Designing a nanobody against a HigA-family antidote protein

The target is a HigA-family addiction module antidote protein from Candidatus Brocadiales, possibly just one domain of it. The site comprises target residues in helices (I11, D15, V16, A19, L20, A60, L66, W67 and M70) and in loops (T6 and N62).

Target sequence: MTRQPTHPGEILKEDVFPALKLKPSKAAEALQISRQYMSDILNCHKPLTPFLCLKVGKLAGNGPELWMNMQSKYNLWEAQQNRENQKILAGVPTLKDLESTLKG

Starting nanobody: QVQLQESGGGSVQAGGSLKLSCAASGRTSSIKAMGWFRQAPGQDREFVATIYDFGITNYADSVKGRFTISRDNAKNTGYLQMNSLKPEDTAVYYCAAASVFLLGPGRGDNYWGQGTQVTVSS

The two are predicted to dock like this:
Amino acid sequence: MTRQPTHPGEILKEDVFPALKLKPSKAAEALQISRQYMSDILNCHKPLTPFLCLKVGKLAGNGPELWMNMQSKYNLWEAQQNRENQKILAGVPTLKDLESTLKG
Amino acid sequence: QVQLQESGGGSVQAGGSLKLSCAASGRTSSIKAMGWFRQAPGQDREFVATIYDFGITNYADSVKGRFTISRDNAKNTGYLQMNSLKPEDTAVYYCAAASVFLLGPGRGDNYWGQGTQVTVSS
């Protein structure tokens, strides 16, 4: 059983922006994104793109890799929970399966 | 409110390994990030590795593939496994911890250990 990983938007909302004493509207301005897009990030409705991770990492001073890694872990979990993906994945062979098919 | 005590430093020849430990005491339940920084003589304190309370890790490029950060929550202890050590890794290694997801020199809300010397001879 895999726990749901934390969405990076939650960390920005509850931890990083408060620790920087940075209101969401000022953060949106600093990150050069709309207030609506900032809200979507903070409410975990949209992912941090790689470019947004670069901007957030610069603003917070902790680099883009923290944010990209966190988002990637969330994305993988989200893909794993999707029922349509699970159905398709069941049909994907392992390397061992594929090698058996190629020989035979 | 949080005290950090490093151990495991020492001298080793190039190519060798060391494992650093950082024991945290005090209000440890609020720790969200632990990490390692290092400082060579005449240089600024340099980021090495961080582990966050969700298990996400981050490494400086200079140590990727050679160093592994981990944390034992039951013991409130962080670890830095250092393999394939080079003379360039010689530095005082500092453990850092925070109750926020921001670690770095110059932040007033981070806790720091006293440092442990790592010396790698060629």

Nothing here is measured in the laboratory; all structures and binding effects are computational predictions. Residues are numbered sequentially along each chain, without an antibody numbering scheme. Every replacement is in the binder, and each mutant is compared with the parent sequence, meaning the best design so far.

Problem. The starting nanobody has no reliable placement on the target, so V100 in its CDR3 loop has no known partner. Which direction does predicted affinity move with V100T?

Solution. Upward. The binder now settles with T100 against target A19. Threonine resembles valine in shape but trades a methyl for a hydroxyl, which suggests that this position prefers some polarity. V100T is carried forward.

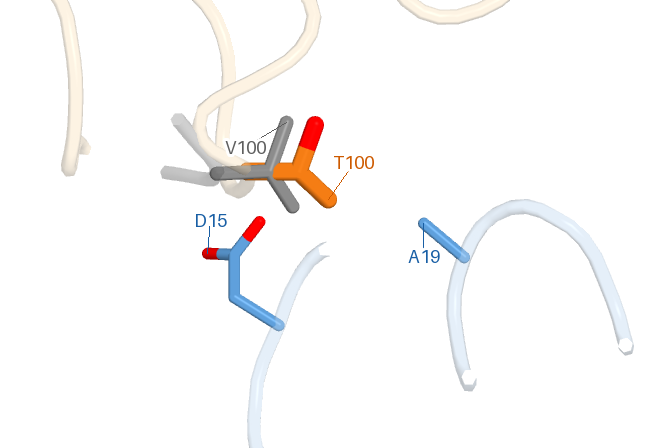
V100T near target D15 and A19, with the old side chain gray, the new one orange and target residues blue. Only one of the repeated predictions is pictured each time, with dashes for its possible hydrogen bonds; the text follows the consensus of the predictions, so the two can differ.

Problem. Y52 in CDR2 rests on target L66, while S99 in CDR3 grazes target D15. If we make Y52M+S99N, do we lose predicted affinity?

Solution. Yes, it falls, and the binder's placement becomes uncertain. Flexible methionine may cover L66 less well than a flat ring, but either replacement could be responsible. The parent sequence stays.

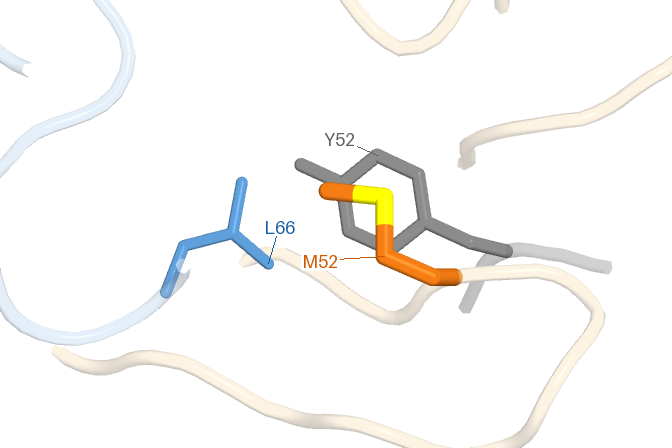
Y52M beside target L66.

Problem. F101 in CDR3 lies against target I11 and D15, and its backbone hydrogen-bonds to D15. If the parent sequence acquired F101L, which direction would modelled binding move?

Solution. Downward, most likely, with no dependable docking. Leucine is still hydrophobic, so the missing ingredient is probably the ring's broad surface. We keep F101.

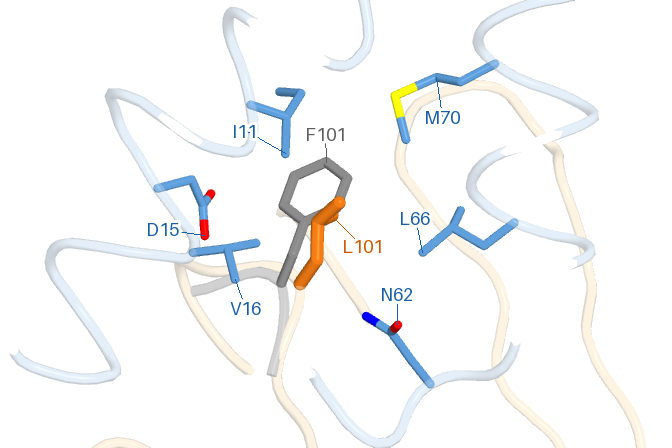
F101L among target I11, D15, V16, N62, L66 and M70.

Problem. In CDR3, L102 nestles among target V16, L20 and A60, and R107 brushes target L20. Could L102K+R107K give the binder a tighter predicted hold?

Solution. No, a far looser one, and no trustworthy arrangement emerges. Burying a charge among nonpolar side chains is costly, making L102K the likelier cause, though it is not tested alone. Both are discarded.

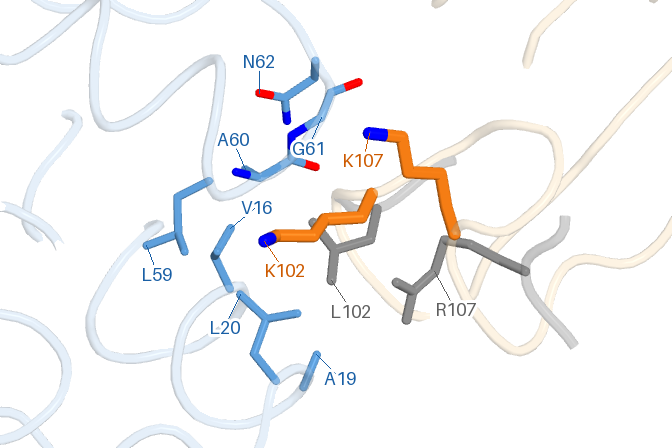
L102K+R107K laid onto the earlier design's pose, near target V16, A19, L20, A60 and N62.

Problem. F101 contacts target I11 and D15, while G106 in CDR3 has no lasting target contact. Does F101W+G106S do anything to computed binding at all?

Solution. Yes, it strengthens it greatly. W101 keeps those contacts and the backbone hydrogen bond, and also reaches target L66 and M70. Its larger ring system plausibly bridges the two helices. S106 has no lasting contact either, but could influence loop shape, so the credit cannot be divided. The gain comes despite binder D61 now lying near the like-charged target E65. This mutant becomes the parent sequence.

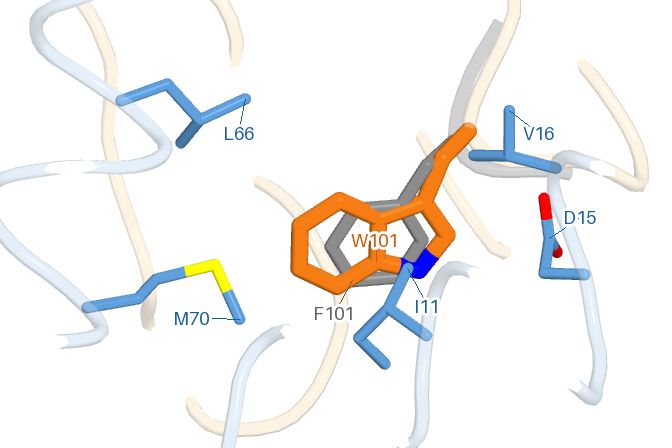
F101W among target I11, D15, V16, L66 and M70.

Problem. T100 sits against target A19. Which direction does predicted affinity move with T100I?

Solution. Sharply downward, and the binder loses its defined position. Isoleucine, like the original valine, is branched and wholly nonpolar, strengthening the inference that threonine's hydroxyl matters. T100 stays.

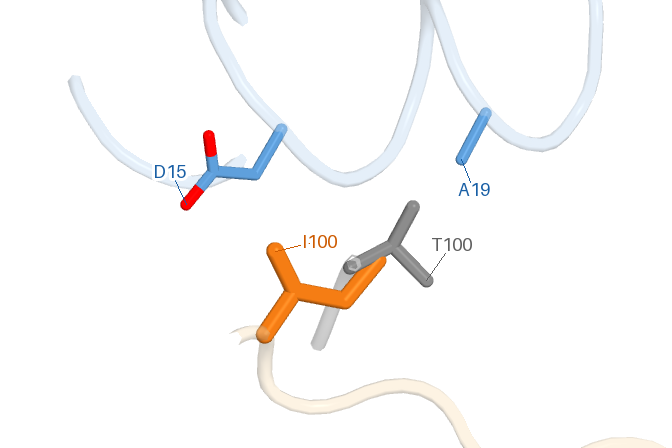
T100I near target D15 and A19.

Problem. F54 in CDR2 only skims target R3 and T6, and T100 contacts target A19. If we make F54I+T100N, do we lose predicted affinity?

Solution. No, we gain it. I54 sits properly against T6, and N100 keeps the A19 contact. The compact isoleucine may fit this loop better, while asparagine remains small and polar, but their contributions are not separated. Both enter the parent sequence.

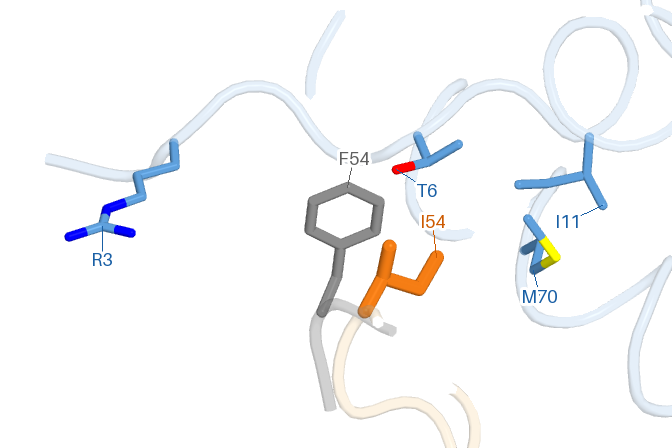
F54I near target R3, T6, I11 and M70.

Problem. N58 in CDR2 hydrogen-bonds to the backbone of target N62 and leans on target L66. With N58L, which direction would modelled binding move?

Solution. Downward, most likely. L58 touches N62 but loses both the hydrogen bond and the L66 contact. Although similar in size, leucine has no amide to pair with a backbone, which probably explains the decline. We keep N58.

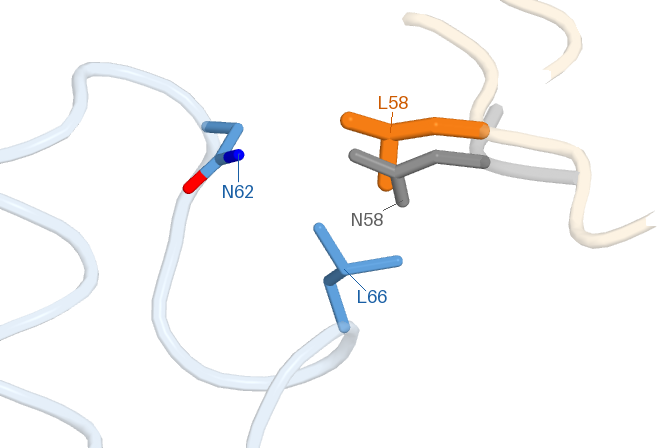
N58L beside target N62 and L66.

Problem. I54 meets target T6, and W101 spans target I11, D15, L66 and M70. Could I54T+W101R give a tighter predicted hold?

Solution. No, a much looser one, without a credible binding position. Arginine might seem a good partner for D15, but the rest of this patch is nonpolar and probably tolerates charge poorly. I54T may contribute too. Neither is kept.

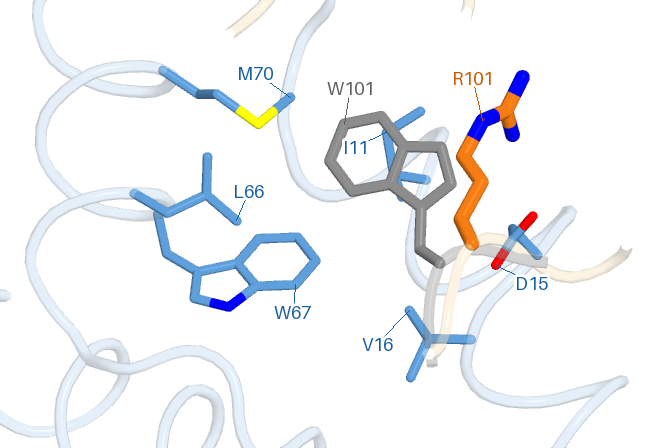
W101R laid onto the earlier design's pose, among target I11, D15, V16, L66, W67 and M70.

Problem. W101 covers target I11, D15, L66 and M70, while L102 contacts target V16, A19, L20 and A60. Does W101F+L102V do anything to computed binding?

Solution. Yes, it weakens it. F101 loses L66 and M70, and V102 retains only V16 and L20. Binder I54 shifts from target T6 to M70, and binder N58 leaves L66. New contacts appear, including hydrogen bonds from the F101 backbone to target N62 and from binder R107 to the target A19 backbone, but apparently cannot offset the smaller hydrophobic footprint. The parent sequence stands.

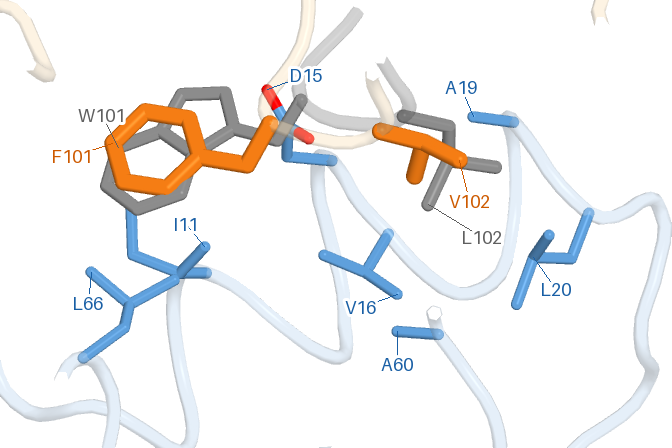
W101F+L102V among target I11, D15, V16, A19, L20, A60 and L66.

Problem. N58 engages the target's N62 backbone and L66, and N100 touches target A19. Which direction does predicted affinity move with N58E+N100V?

Solution. Steeply downward, leaving the docking unresolved. Glutamate cannot ordinarily donate a hydrogen bond as asparagine can, and valine restores the nonpolar residue of the starting design. Either could hurt, and both are dropped.

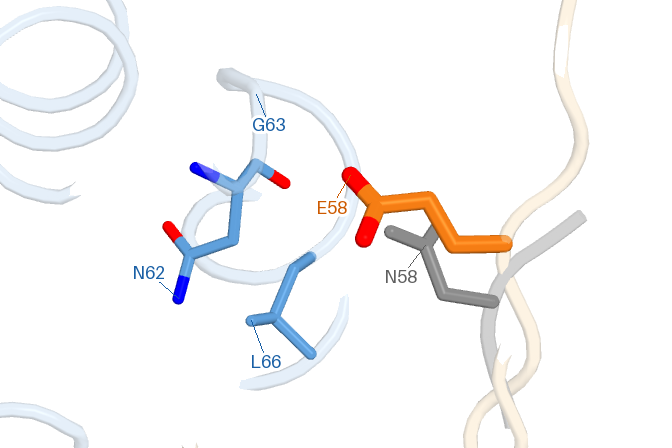
N58E near target N62, G63 and L66.

Problem. L102 fills the space among target V16, A19, L20 and A60. If we make L102A, do we lose predicted affinity?

Solution. Yes, a great deal. A102 only grazes target A60 and N62, and a new hydrogen bond from the W101 backbone to N62 does not compensate. This lone replacement suggests that the patch needs hydrophobic bulk, so L102 stays.

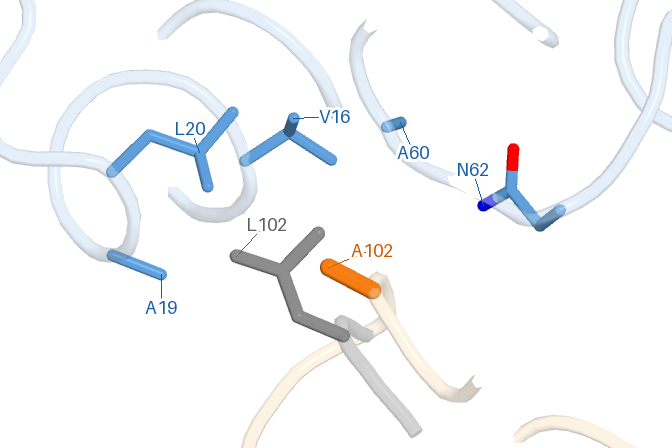
L102A among target V16, A19, L20, A60 and N62.

Problem. N100 lies beside target A19, and W101 reaches target I11, D15, L66 and M70. With N100L+W101Y, which direction would modelled binding move?

Solution. Far downward, most likely. L100 makes only glancing contact with D15 and A19. Y101 gains a backbone hydrogen bond to target N62 but, like phenylalanine, misses L66 and M70. Binder I54, N58 and L102 also lose target T6, L66 and A19, respectively. A single ring seems too short, though N100L may share the blame. Neither is adopted.

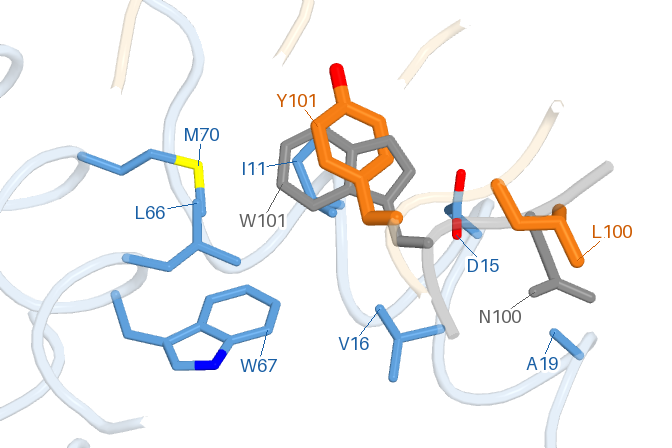
N100L+W101Y among target I11, D15, V16, A19, L66, W67 and M70.

Problem. Y52 presses on target L66, and N100 on target A19. Could Y52N+N100R give a tighter predicted hold?

Solution. No, a far looser one, with no settled orientation. Position 52 loses its ring while position 100 gains a long, charged side chain, and either might unseat the binder. The parent sequence is unchanged.

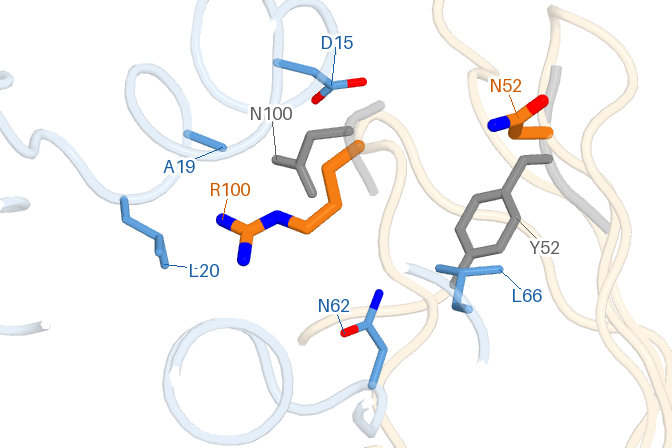
Y52N+N100R near target D15, A19, L20, N62 and L66.

Problem. Y52 and N100 still contact target L66 and A19, respectively. Does Y52F+N100K do anything to computed binding?

Solution. Yes, it weakens it severely, and the placement is again unreliable. Phenylalanine preserves the ring, so suspicion falls on the long, charged lysine, although a role for tyrosine's hydroxyl cannot be excluded. Both are set aside.

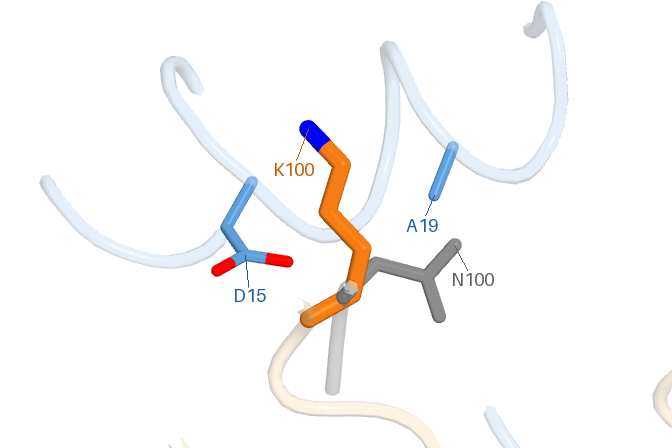
N100K near target D15 and A19.

Problem. I56 in CDR2 rests on target M70, and N100 on target A19. Which direction does predicted affinity move with I56L+N100Y?

Solution. Downward. L56 touches both target L66 and M70, and Y100 keeps A19, but binder N58 loses L66. The contacts do not clearly explain the decline. The parent sequence stays.

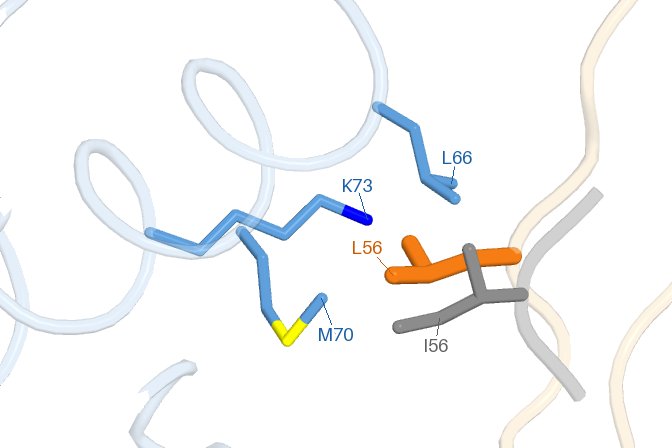
I56L near target L66, M70 and K73.

The best design is therefore the F54I+T100N mutant. It differs from the start by F54I+V100N+F101W+G106S, has a confidently modelled interface and is predicted to bind far better.

Final nanobody: QVQLQESGGGSVQAGGSLKLSCAASGRTSSIKAMGWFRQAPGQDREFVATIYDIGITNYADSVKGRFTISRDNAKNTGYLQMNSLKPEDTAVYYCAAASNWLLGPSRGDNYWGQGTQVTVSS

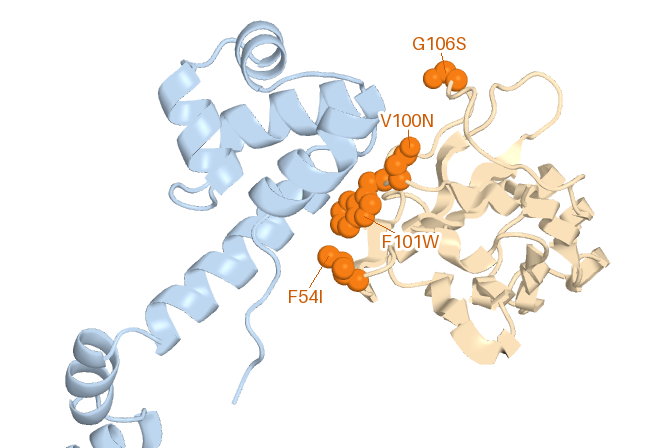
The final complex, with the target pale blue, the binder pale orange and side chains that differ from the start as orange spheres.

The predictions favor two hydrophobic anchors in CDR3: tryptophan at binder position 101, spanning target I11, D15, L66 and M70, and leucine at 102, covering target V16, A19, L20 and A60. Beside them, position 100 does best with a small, uncharged polar residue, asparagine or threonine, against target A19.

In CDR2, the favored design places Y52 on target L66, I54 on T6 and I56 on M70, although none of these is tested alone. Binder position 58 appears to need an amide to bond with the target N62 backbone. Target D15 pairs with the W101 backbone and forms a salt bridge with binder K32 in CDR1, which is never varied.

The predictions argue against shrinking or charging either anchor, putting nonpolar, bulky or positively charged side chains at position 100, and giving up the hydrogen bond at position 58.